# Nanobody mutations against a DUF493 domain-containing protein

The target is a DUF493 domain-containing protein from Campylobacterota.

Target sequence: MGYTNLTCQKLELNYPCVWKYKLIIKSDANIQTIIKQTISNRKHKGLTTNKSSKGKFVSYLVETQVQDEEDRLNLHRIFSNHKDIKMII

Starting nanobody, numbered sequentially along the chain: QVQLVESGGALVQPGGSLRLSCAASGFTSSSYLVRWYRQAPGKEREWVAGMYTGYPNPSYEDSVKGRFTISRDDARNTVYLQMNSLKPEDTAVYYCNVDSRGNYWGQGTQVTVSS

Predicted structure:
Amino acid sequence: MGYTNLTCQKLELNYPCVWKYKLIIKSDANIQTIIKQTISNRKHKGLTTNKSSKGKFVSYLVETQVQDEEDRLNLHRIFSNHKDIKMII
Amino acid sequence: QVQLVESGGALVQPGGSLRLSCAASGFTSSSYLVRWYRQAPGKEREWVAGMYTGYPNPSYEDSVKGRFTISRDDARNTVYLQMNSLKPEDTAVYYCNVDSRGNYWGQGTQVTVSS
Repeated sequence: MGYTNLTCQKLELNYPCVWKYKLIIKSDANIQTIIKQTISNRKHKGLTTNKSSKGKFVSYLVETQVQDEEDRLNLHRIFSNHKDIKMII
Repeated sequence: QVQLVESGGALVQPGGSLRLSCAASGFTSSSYLVRWYRQAPGKEREWVAGMYTGYPNPSYEDSVKGRFTISRDDARNTVYLQMNSLKPEDTAVYYCNVDSRGNYWGQGTQVTVSS
């Protein structure tokens, strides 16, 4: 449970802070629908950053303010649990 | 453990209104996503509406926007779905979903819109 982001950096985070999630999304999925279903109406910035013509995935970078470690990890889990999000990098 | 109990589903005529409730217990997270889903017979479950605690301006599926309103009562730890201008196509079992430290679902409540 908390082994995501097991780098030595986690003890140095000062909350609240802006965090970036790089979502790897199935290319046939609707990104706007995914954002509504995960971020909902949290303030955020989003940008499609990569579109692999060889793979069936696109990357989408989401920046949002996270309030504490629980908030950051919960949002990570919300993304990971979405059927159209393959992974988070 | 977290438990979600939906209520308020009923038979209503087209054009009518209904308010669904989702009572949560065993839940102590400061940050979570609440959603409503629905599933009509023979169809896949579809997302209807969602809100993150602490943020205004919930999000809605296009077909219900302007007719349905999701809201939360912090004192009662209860989430609502106000459904106005109901149509036969809104007939479904409605499910409450909370996503936080885990992904939790209620049992569903039946809404039937028919003459």

All structures and effects on binding described here are computed rather than measured, so they may be mistaken.

## Step 1: Ser31 to Thr

The nanobody's Ser31, in CDR1, hydrogen-bonds to and rests against target Asp71, while its backbone bonds to target Asn74. How does Thr compare with the parent, the best design so far?

The two rank about level, and the parent stays. Thr keeps a hydroxyl and adds a methyl, but the model cannot place this variant reliably, so its contacts are unknown.

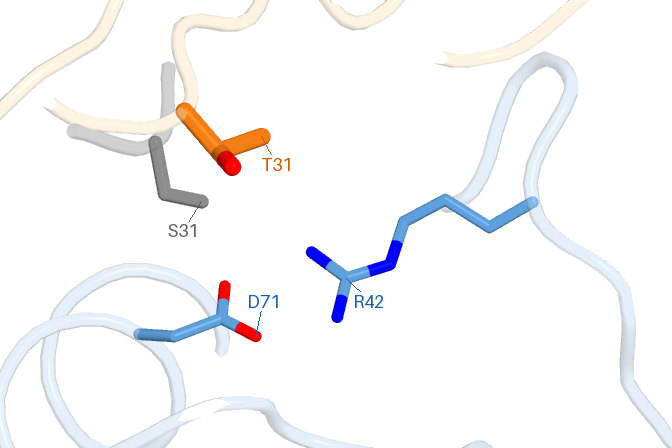
Ser31 to Thr near target Arg42 and Asp71, with the old side chain gray, the new one orange and target residues blue. Only one of the repeated predictions is pictured each time, with dashes for its possible hydrogen bonds; the text follows the consensus of the predictions, so the two can differ.

## Step 2: Ser29 to Asn

Ser29, also in the binder's CDR1, hydrogen-bonds to target Glu70. What does an amide do in place of its hydroxyl?

The ranking hardly moves, and Ser29 is kept. Asn bonds to Glu70 too, so it probably fills the same role. Elsewhere, binder Tyr52 gains a hydrogen bond to target Asp71 but leaves Ile78, and the bonds from binder Ser31 to target Asn74 and binder Ser59 to target Ser40 disappear.

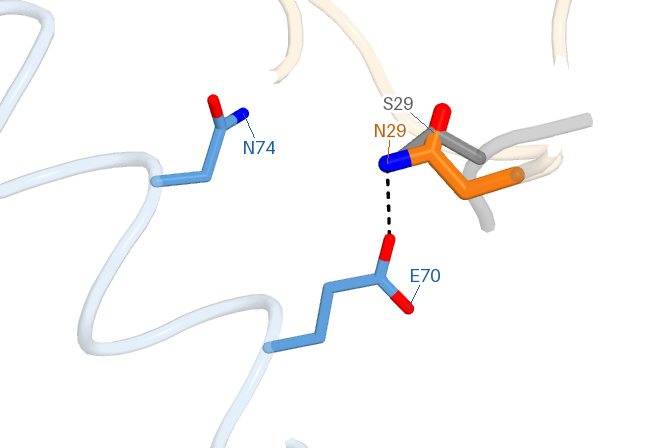
Ser29 to Asn, shown with target Glu70 and Asn74.

## Step 3: Leu33 to Val

The binder's Leu33, in CDR1, lies against Ile78 on a target helix. What follows from shortening it to Val?

By the model, the variant is less likely to bind, so Leu stays. No dependable pose emerges, though Val may be too short to maintain this hydrophobic contact.

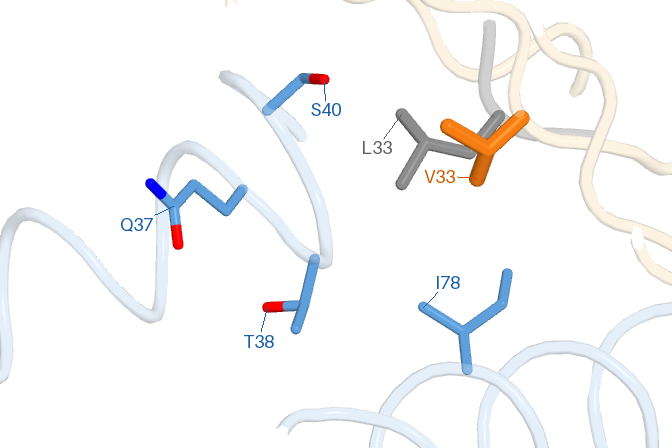
Leu33 to Val, with target Gln37, Thr38, Ser40 and Ile78.

## Step 4: Tyr52 to Ala and Ser59 to Arg

In the binder's CDR2, Tyr52 presses against target Arg42 and Ile78. Ser59 touches target Lys36 and hydrogen-bonds to its backbone and to Ser40. How do Ala52 and Arg59 fare together?

The pair ranks lower and is dropped. Its placement is uncertain. Losing the ring could leave a gap, and Arg could crowd or repel Lys36, but neither mutation can be blamed individually.

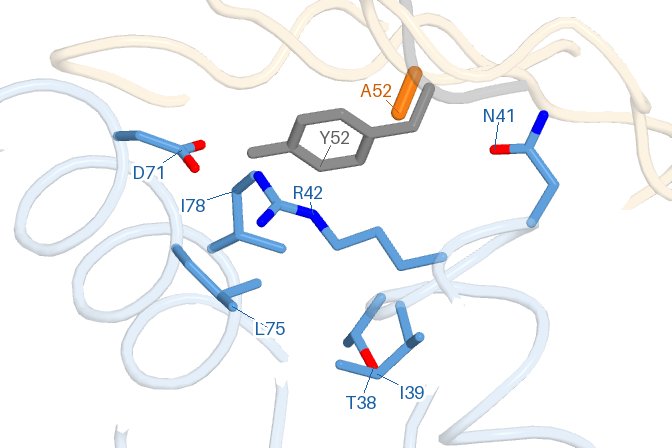
Tyr52 to Ala, with target residues including Arg42, Leu75 and Ile78.

## Step 5: Arg101 to Glu

Arg101, in the binder's CDR3, forms a salt bridge with target Glu70. What happens when its charge is reversed?

The model rates binding as less likely, and Arg remains. There is no trustworthy pose to inspect, but replacing an attractive pair with neighboring negative charges is a plausible cause.

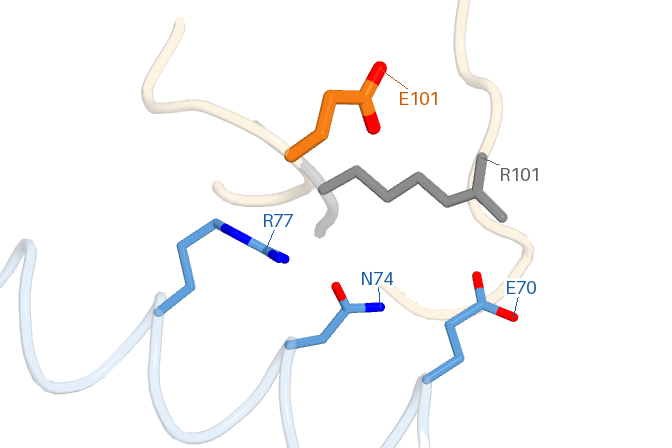
Arg101 to Glu beside target Glu70, Asn74 and Arg77.

## Step 6: Arg35 to Tyr

The binder's Arg35, in CDR1, hydrogen-bonds to the backbone of target Gln37. How does an aromatic side chain do here?

Tyr ranks below the parent and is set aside. The model settles on no clear pose. A rigid, neutral ring may be a poor substitute for the reach and charge of Arg.

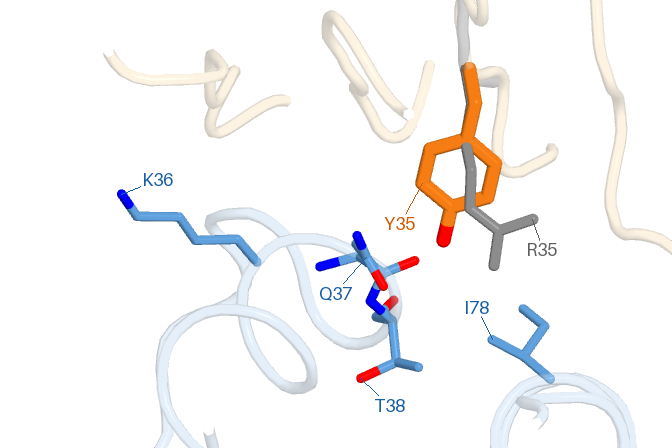
Arg35 to Tyr, overlaid on the parent's pose, with target Lys36, Gln37, Thr38 and Ile78.

## Step 7: Ser29 to Gln

Binder Ser29 still holds its hydrogen bond to target Glu70. Does the longer amide of Gln make a difference?

The variant is about as likely to bind, by the model, and the parent is retained. Gln leans on Glu70 without the hydrogen bond, which suggests that this bond contributes little.

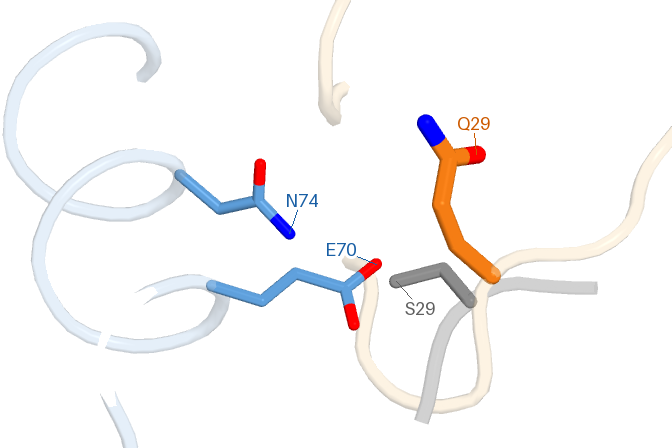
Ser29 to Gln next to target Glu70 and Asn74.

## Step 8: Pro56 to Ile

Pro56, in the binder's CDR2, only grazes target Asn41. What is the effect of putting Ile there?

The design ranks lower, so Pro is kept. The variant's pose is unresolved, and so faint a contact does not explain the drop. Proline restricts the backbone and may help shape the loop.

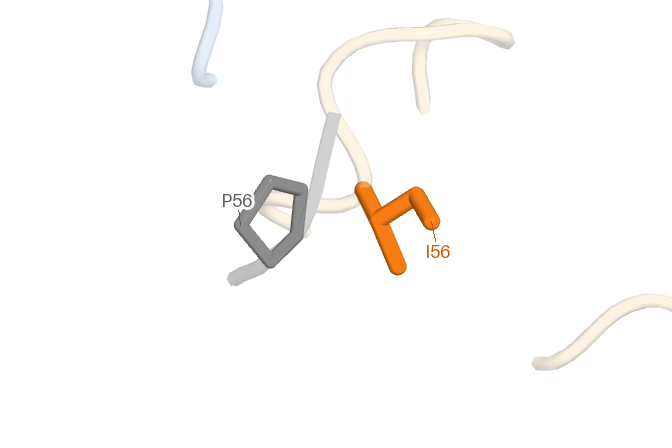
Pro56 to Ile, overlaid on the parent's pose, with no target residue near enough to draw.

## Step 9: Tyr52 to Trp and Pro58 to Ala

Binder Tyr52 sits against target Arg42 and Ile78, while Pro58, further along CDR2, just brushes target Asn41. What comes of enlarging one ring and removing the other?

This design ranks far higher and becomes the parent. Trp52 contacts target Arg42, Leu75 and Ile78 and hydrogen-bonds to the backbone at Thr38 and Ile39, while its own backbone bonds to Asn41. Ala58 remains marginal to the interface. Binder Tyr55 gains hydrogen bonds to target Arg42 and Gln67, and binder Arg101 settles against Glu70.

The indole, a broad nonpolar surface with an NH donor, seems suited to this mixed site, though this step cannot divide the credit between the mutations.

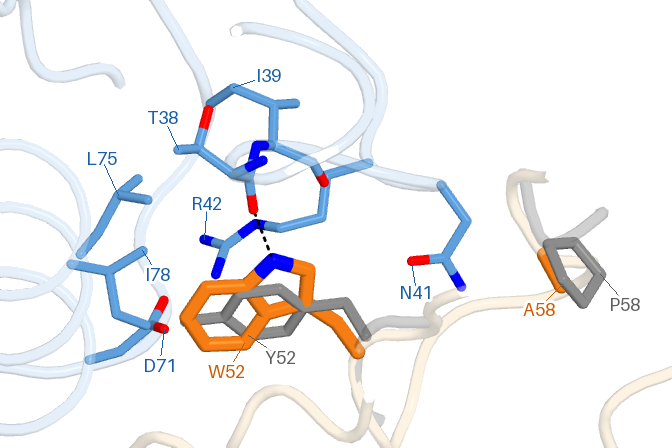
Tyr52 to Trp and Pro58 to Ala, with target Thr38, Ile39, Asn41, Arg42, Asp71, Leu75 and Ile78.

## Step 10: Ser29 to Lys and Asn103 to Trp

Binder Ser29 hydrogen-bonds to target Glu70, and Asn103, in CDR3, lightly touches target Arg77. How does the model judge Lys29 and Trp103 together?

It ranks them roughly even with the parent, and neither is carried forward. Lys29 finds no lasting partner despite the nearby acid, while Trp103 rests on target Asn81. Binder Ser30 takes up bonding to Glu70, and Trp52 reaches target Asn74. However, binder Arg35 loses its bond to Gln37, and Arg101 lies less closely against Glu70. Gains and losses may cancel.

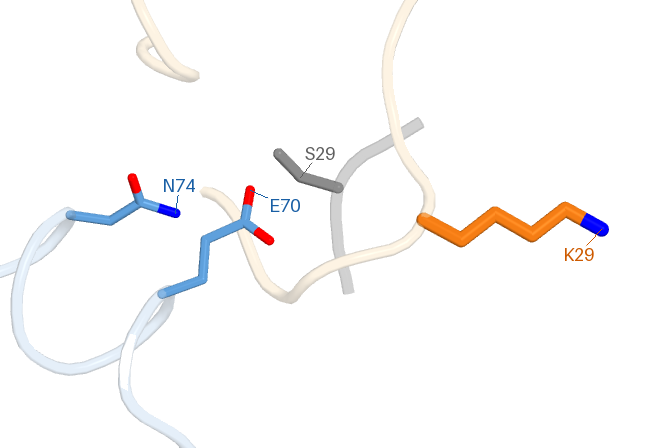
Ser29 to Lys, with target Glu70 and Asn74.

## Step 11: Tyr55 to Asn

Tyr55, in the binder's CDR2, lies along target Arg42, hydrogen-bonds to Arg42 and Gln67, and bonds through its backbone to Asn41. How does a smaller polar residue compare?

Asn makes binding less likely in the model, so Tyr stays. Asn55 scarcely reaches Asn41 and Arg42, and binder Trp52 and Pro56 lose their backbone bonds to Asn41. New contacts from binder Ser30, Ser31 and Asn57 apparently fail to compensate. The tyrosine probably helps seat the whole loop.

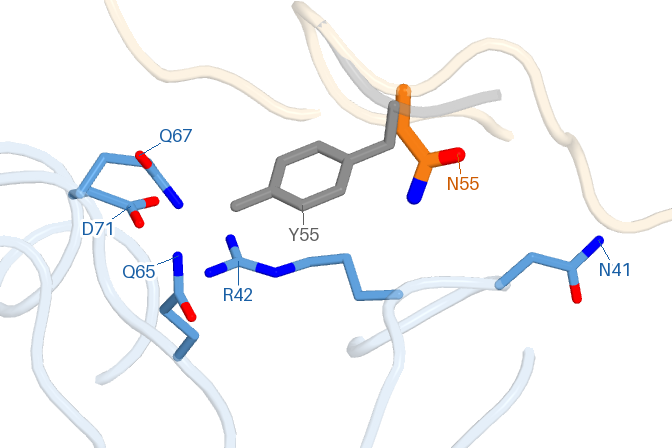
Tyr55 to Asn among target Asn41, Arg42, Gln65, Gln67 and Asp71.

## Step 12: Ser31 to Thr

In the current parent, which carries Trp52 and Ala58, Ser31 hydrogen-bonds to target Asp71. What does the mutation from step 1 do in this setting?

It ranks higher, and Thr31 joins the parent. Thr lacks the hydrogen bond and only skims target Arg42, Gln67, Asp71 and Asn74, so the contacts do not account for the gain. A mutation's effect can evidently depend on the design around it.

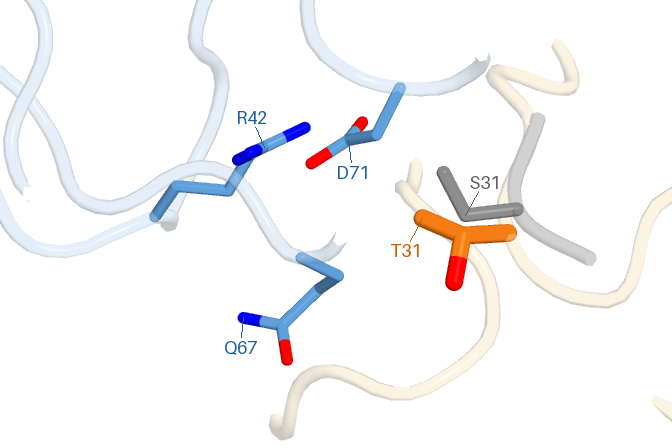
Ser31 to Thr, with target Arg42, Gln67 and Asp71.

## Step 13: Trp52 to Tyr

Binder Trp52 contacts target Arg42, Leu75 and Ile78 and bonds to the backbone at Thr38 and Ile39. What happens if Tyr returns while Ala58 and Thr31 remain?

The reversion ranks lower and is discarded. Tyr keeps the Thr38 bond, touches Thr38, Ile39, Ser40, Arg42 and Ile78, and bonds through its backbone to Asn41. It loses the Ile39 bond and the Leu75 contact, which may be why. This single change shows that Trp itself matters in the current parent.

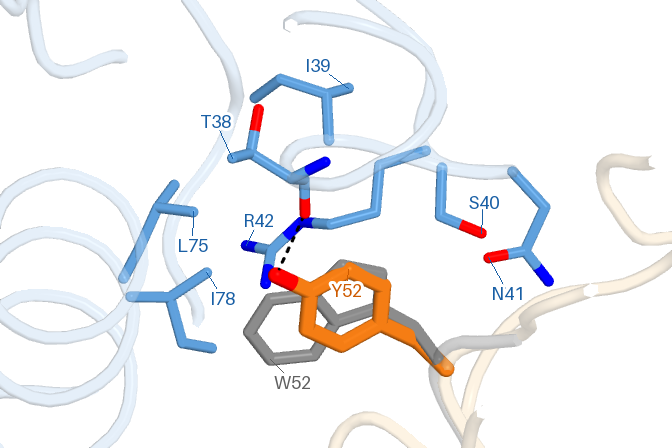
Trp52 to Tyr, with target residues including Thr38, Ile39, Arg42, Leu75 and Ile78.

## Step 14: Arg35 to Gln

Binder Arg35 hydrogen-bonds to the backbone of target Gln37. How does a neutral, flexible donor perform?

By the model, the Gln variant is less likely to bind, and Arg is retained. Gln makes the same bond, so the contacts leave the result unexplained. Since Tyr also ranks lower here, the charge or length of Arg may matter.

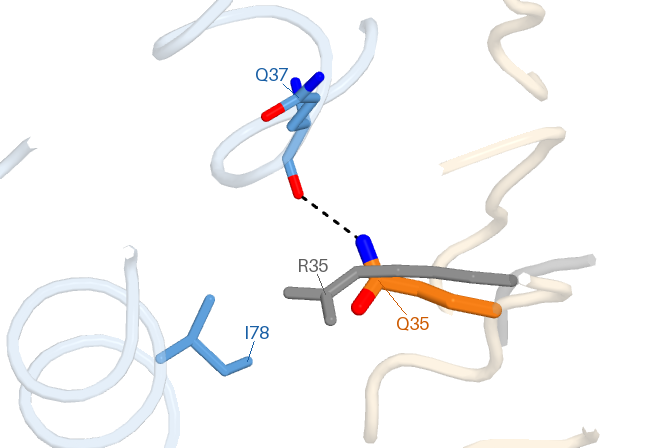
Arg35 to Gln near target Gln37 and Ile78.

## Step 15: Trp52 to Phe

The parent's Trp52 combines bonds to the target backbone at Thr38 and Ile39 with contacts to Arg42, Leu75 and Ile78. Where does a plain phenyl ring rank?

Far lower, and Trp stays. Phe touches target Ile39, Ser40, Arg42 and Ile78, and its backbone bonds to Asn41, but it misses Leu75 and has no side-chain donor. The order of Trp, then Tyr, then Phe suggests that this site rewards hydrogen bonding as well as bulk.

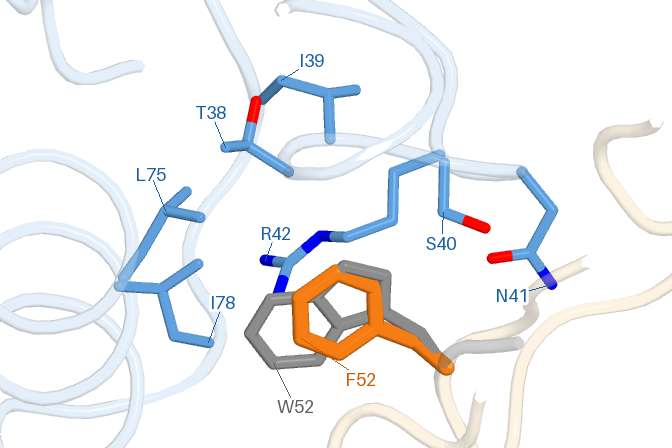
Trp52 to Phe, with target Thr38, Ile39, Ser40, Asn41, Arg42, Leu75 and Ile78.

## Step 16: Asn57 to Gly

Asn57, in the binder's CDR2, hydrogen-bonds through its backbone to target Asn41. What does removing its side chain do?

The model finds the variant more likely to bind, making it the new parent. Gly57 preserves the bond, and binder Ser59 now rests against target Lys36. Glycine allows backbone angles that other residues disfavor, which may let the loop sit more comfortably.

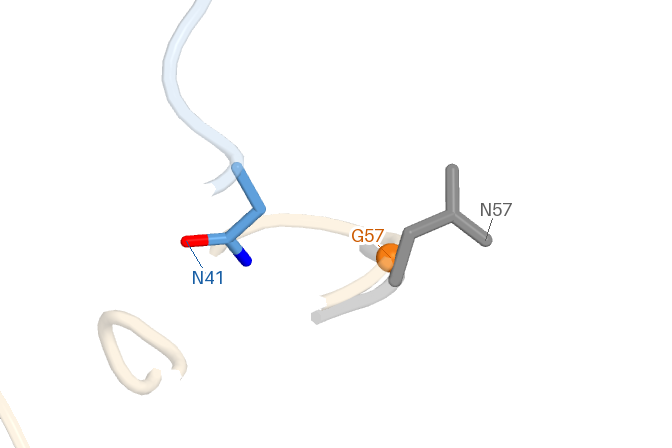
Asn57 to Gly beside target Asn41.

## Step 17: Ala58 to Gly

The binder's neighboring Ala58 makes only glancing contact with target Asn41. How does another glycine affect the design?

It ranks higher, and Gly58 is carried forward. The contact with Asn41 remains faint, and binder Arg35 loses its bond to target Gln37, so the contacts offer no explanation. Extra freedom in the loop is one possibility.

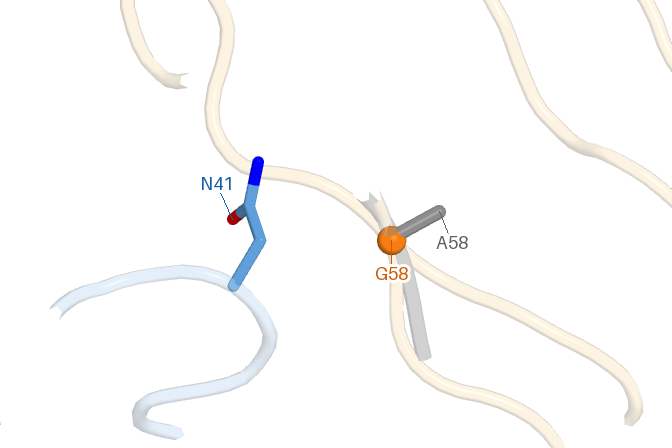
Ala58 to Gly, shown with target Asn41.

## Step 18: Tyr55 to Lys

Binder Tyr55 lies against target Arg42 and hydrogen-bonds to Asn41, Arg42 and Gln67. What does a long, positive side chain do here?

Lys ranks lower, leaving the parent unchanged. It keeps the backbone bond to Asn41 and still touches Arg42, and binder Arg35 regains its bond to Gln37. But the side-chain bonds to Arg42 and Gln67 vanish, as they do with Asn. That loss, along with repulsion from Arg42, probably explains the drop.

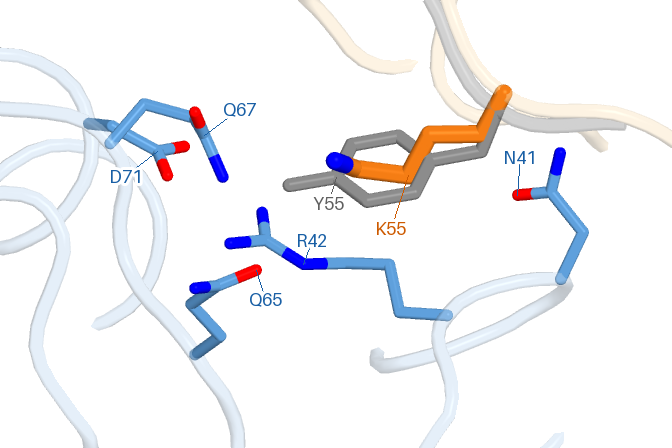
Tyr55 to Lys among target Asn41, Arg42, Gln65, Gln67 and Asp71.

## The resulting design

The best design comes from step 17 and carries Ser31 to Thr, Tyr52 to Trp, Asn57 to Gly and Pro58 to Gly. It ranks far higher than the starting nanobody, and the model is confident in its interface.

Final sequence: QVQLVESGGALVQPGGSLRLSCAASGFTSSTYLVRWYRQAPGKEREWVAGMWTGYPGGSYEDSVKGRFTISRDDARNTVYLQMNSLKPEDTAVYYCNVDSRGNYWGQGTQVTVSS

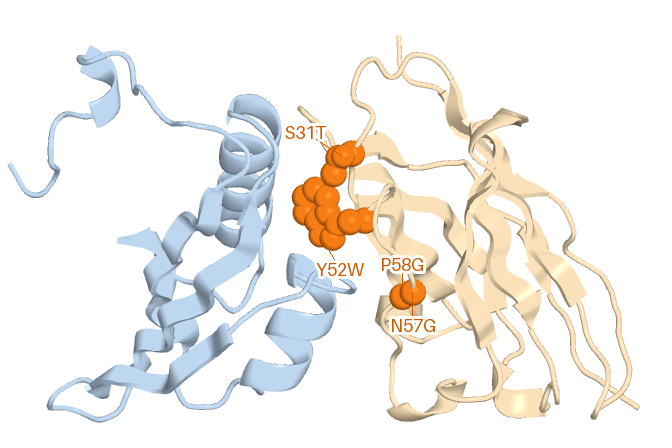
The final complex, with the target pale blue, the binder pale orange and the side chains that differ from the start as orange spheres.

## What this target wants from a binder

The predictions favor an interface built around CDR2. Binder position 52 needs a large aromatic donor, with Trp the best tried, to cover target Arg42, Leu75 and Ile78 and bond to the backbone at Thr38 and Ile39. Position 55 favors Tyr, which reaches target Arg42 and Gln67. Pro56 followed by Gly57 and Gly58 suits the stretch beside target Asn41, where the binder's hydrogen bonds come from its backbone.

Around this core, the model prefers binder Leu33 against target Ile78 and Arg101 paired with target Glu70. Arg35 is also preferred, although its hydrogen bond is absent from the final pose. Thr31 helps only in the later background, and position 29 tolerates several polar residues.

Other modelled contacts are never tested alone. Binder Trp47, Ser59 and Asp62 gather around target Lys36, binder Gly50 and Ser59 bond to target Ser40, and binder Asp99 meets target Arg77 and Ile78.

The predictions argue against shrinking position 33, giving up the indole at 52 or the tyrosine at 55, replacing Arg35 or Pro56, and placing like charges beside target Glu70 or Arg42.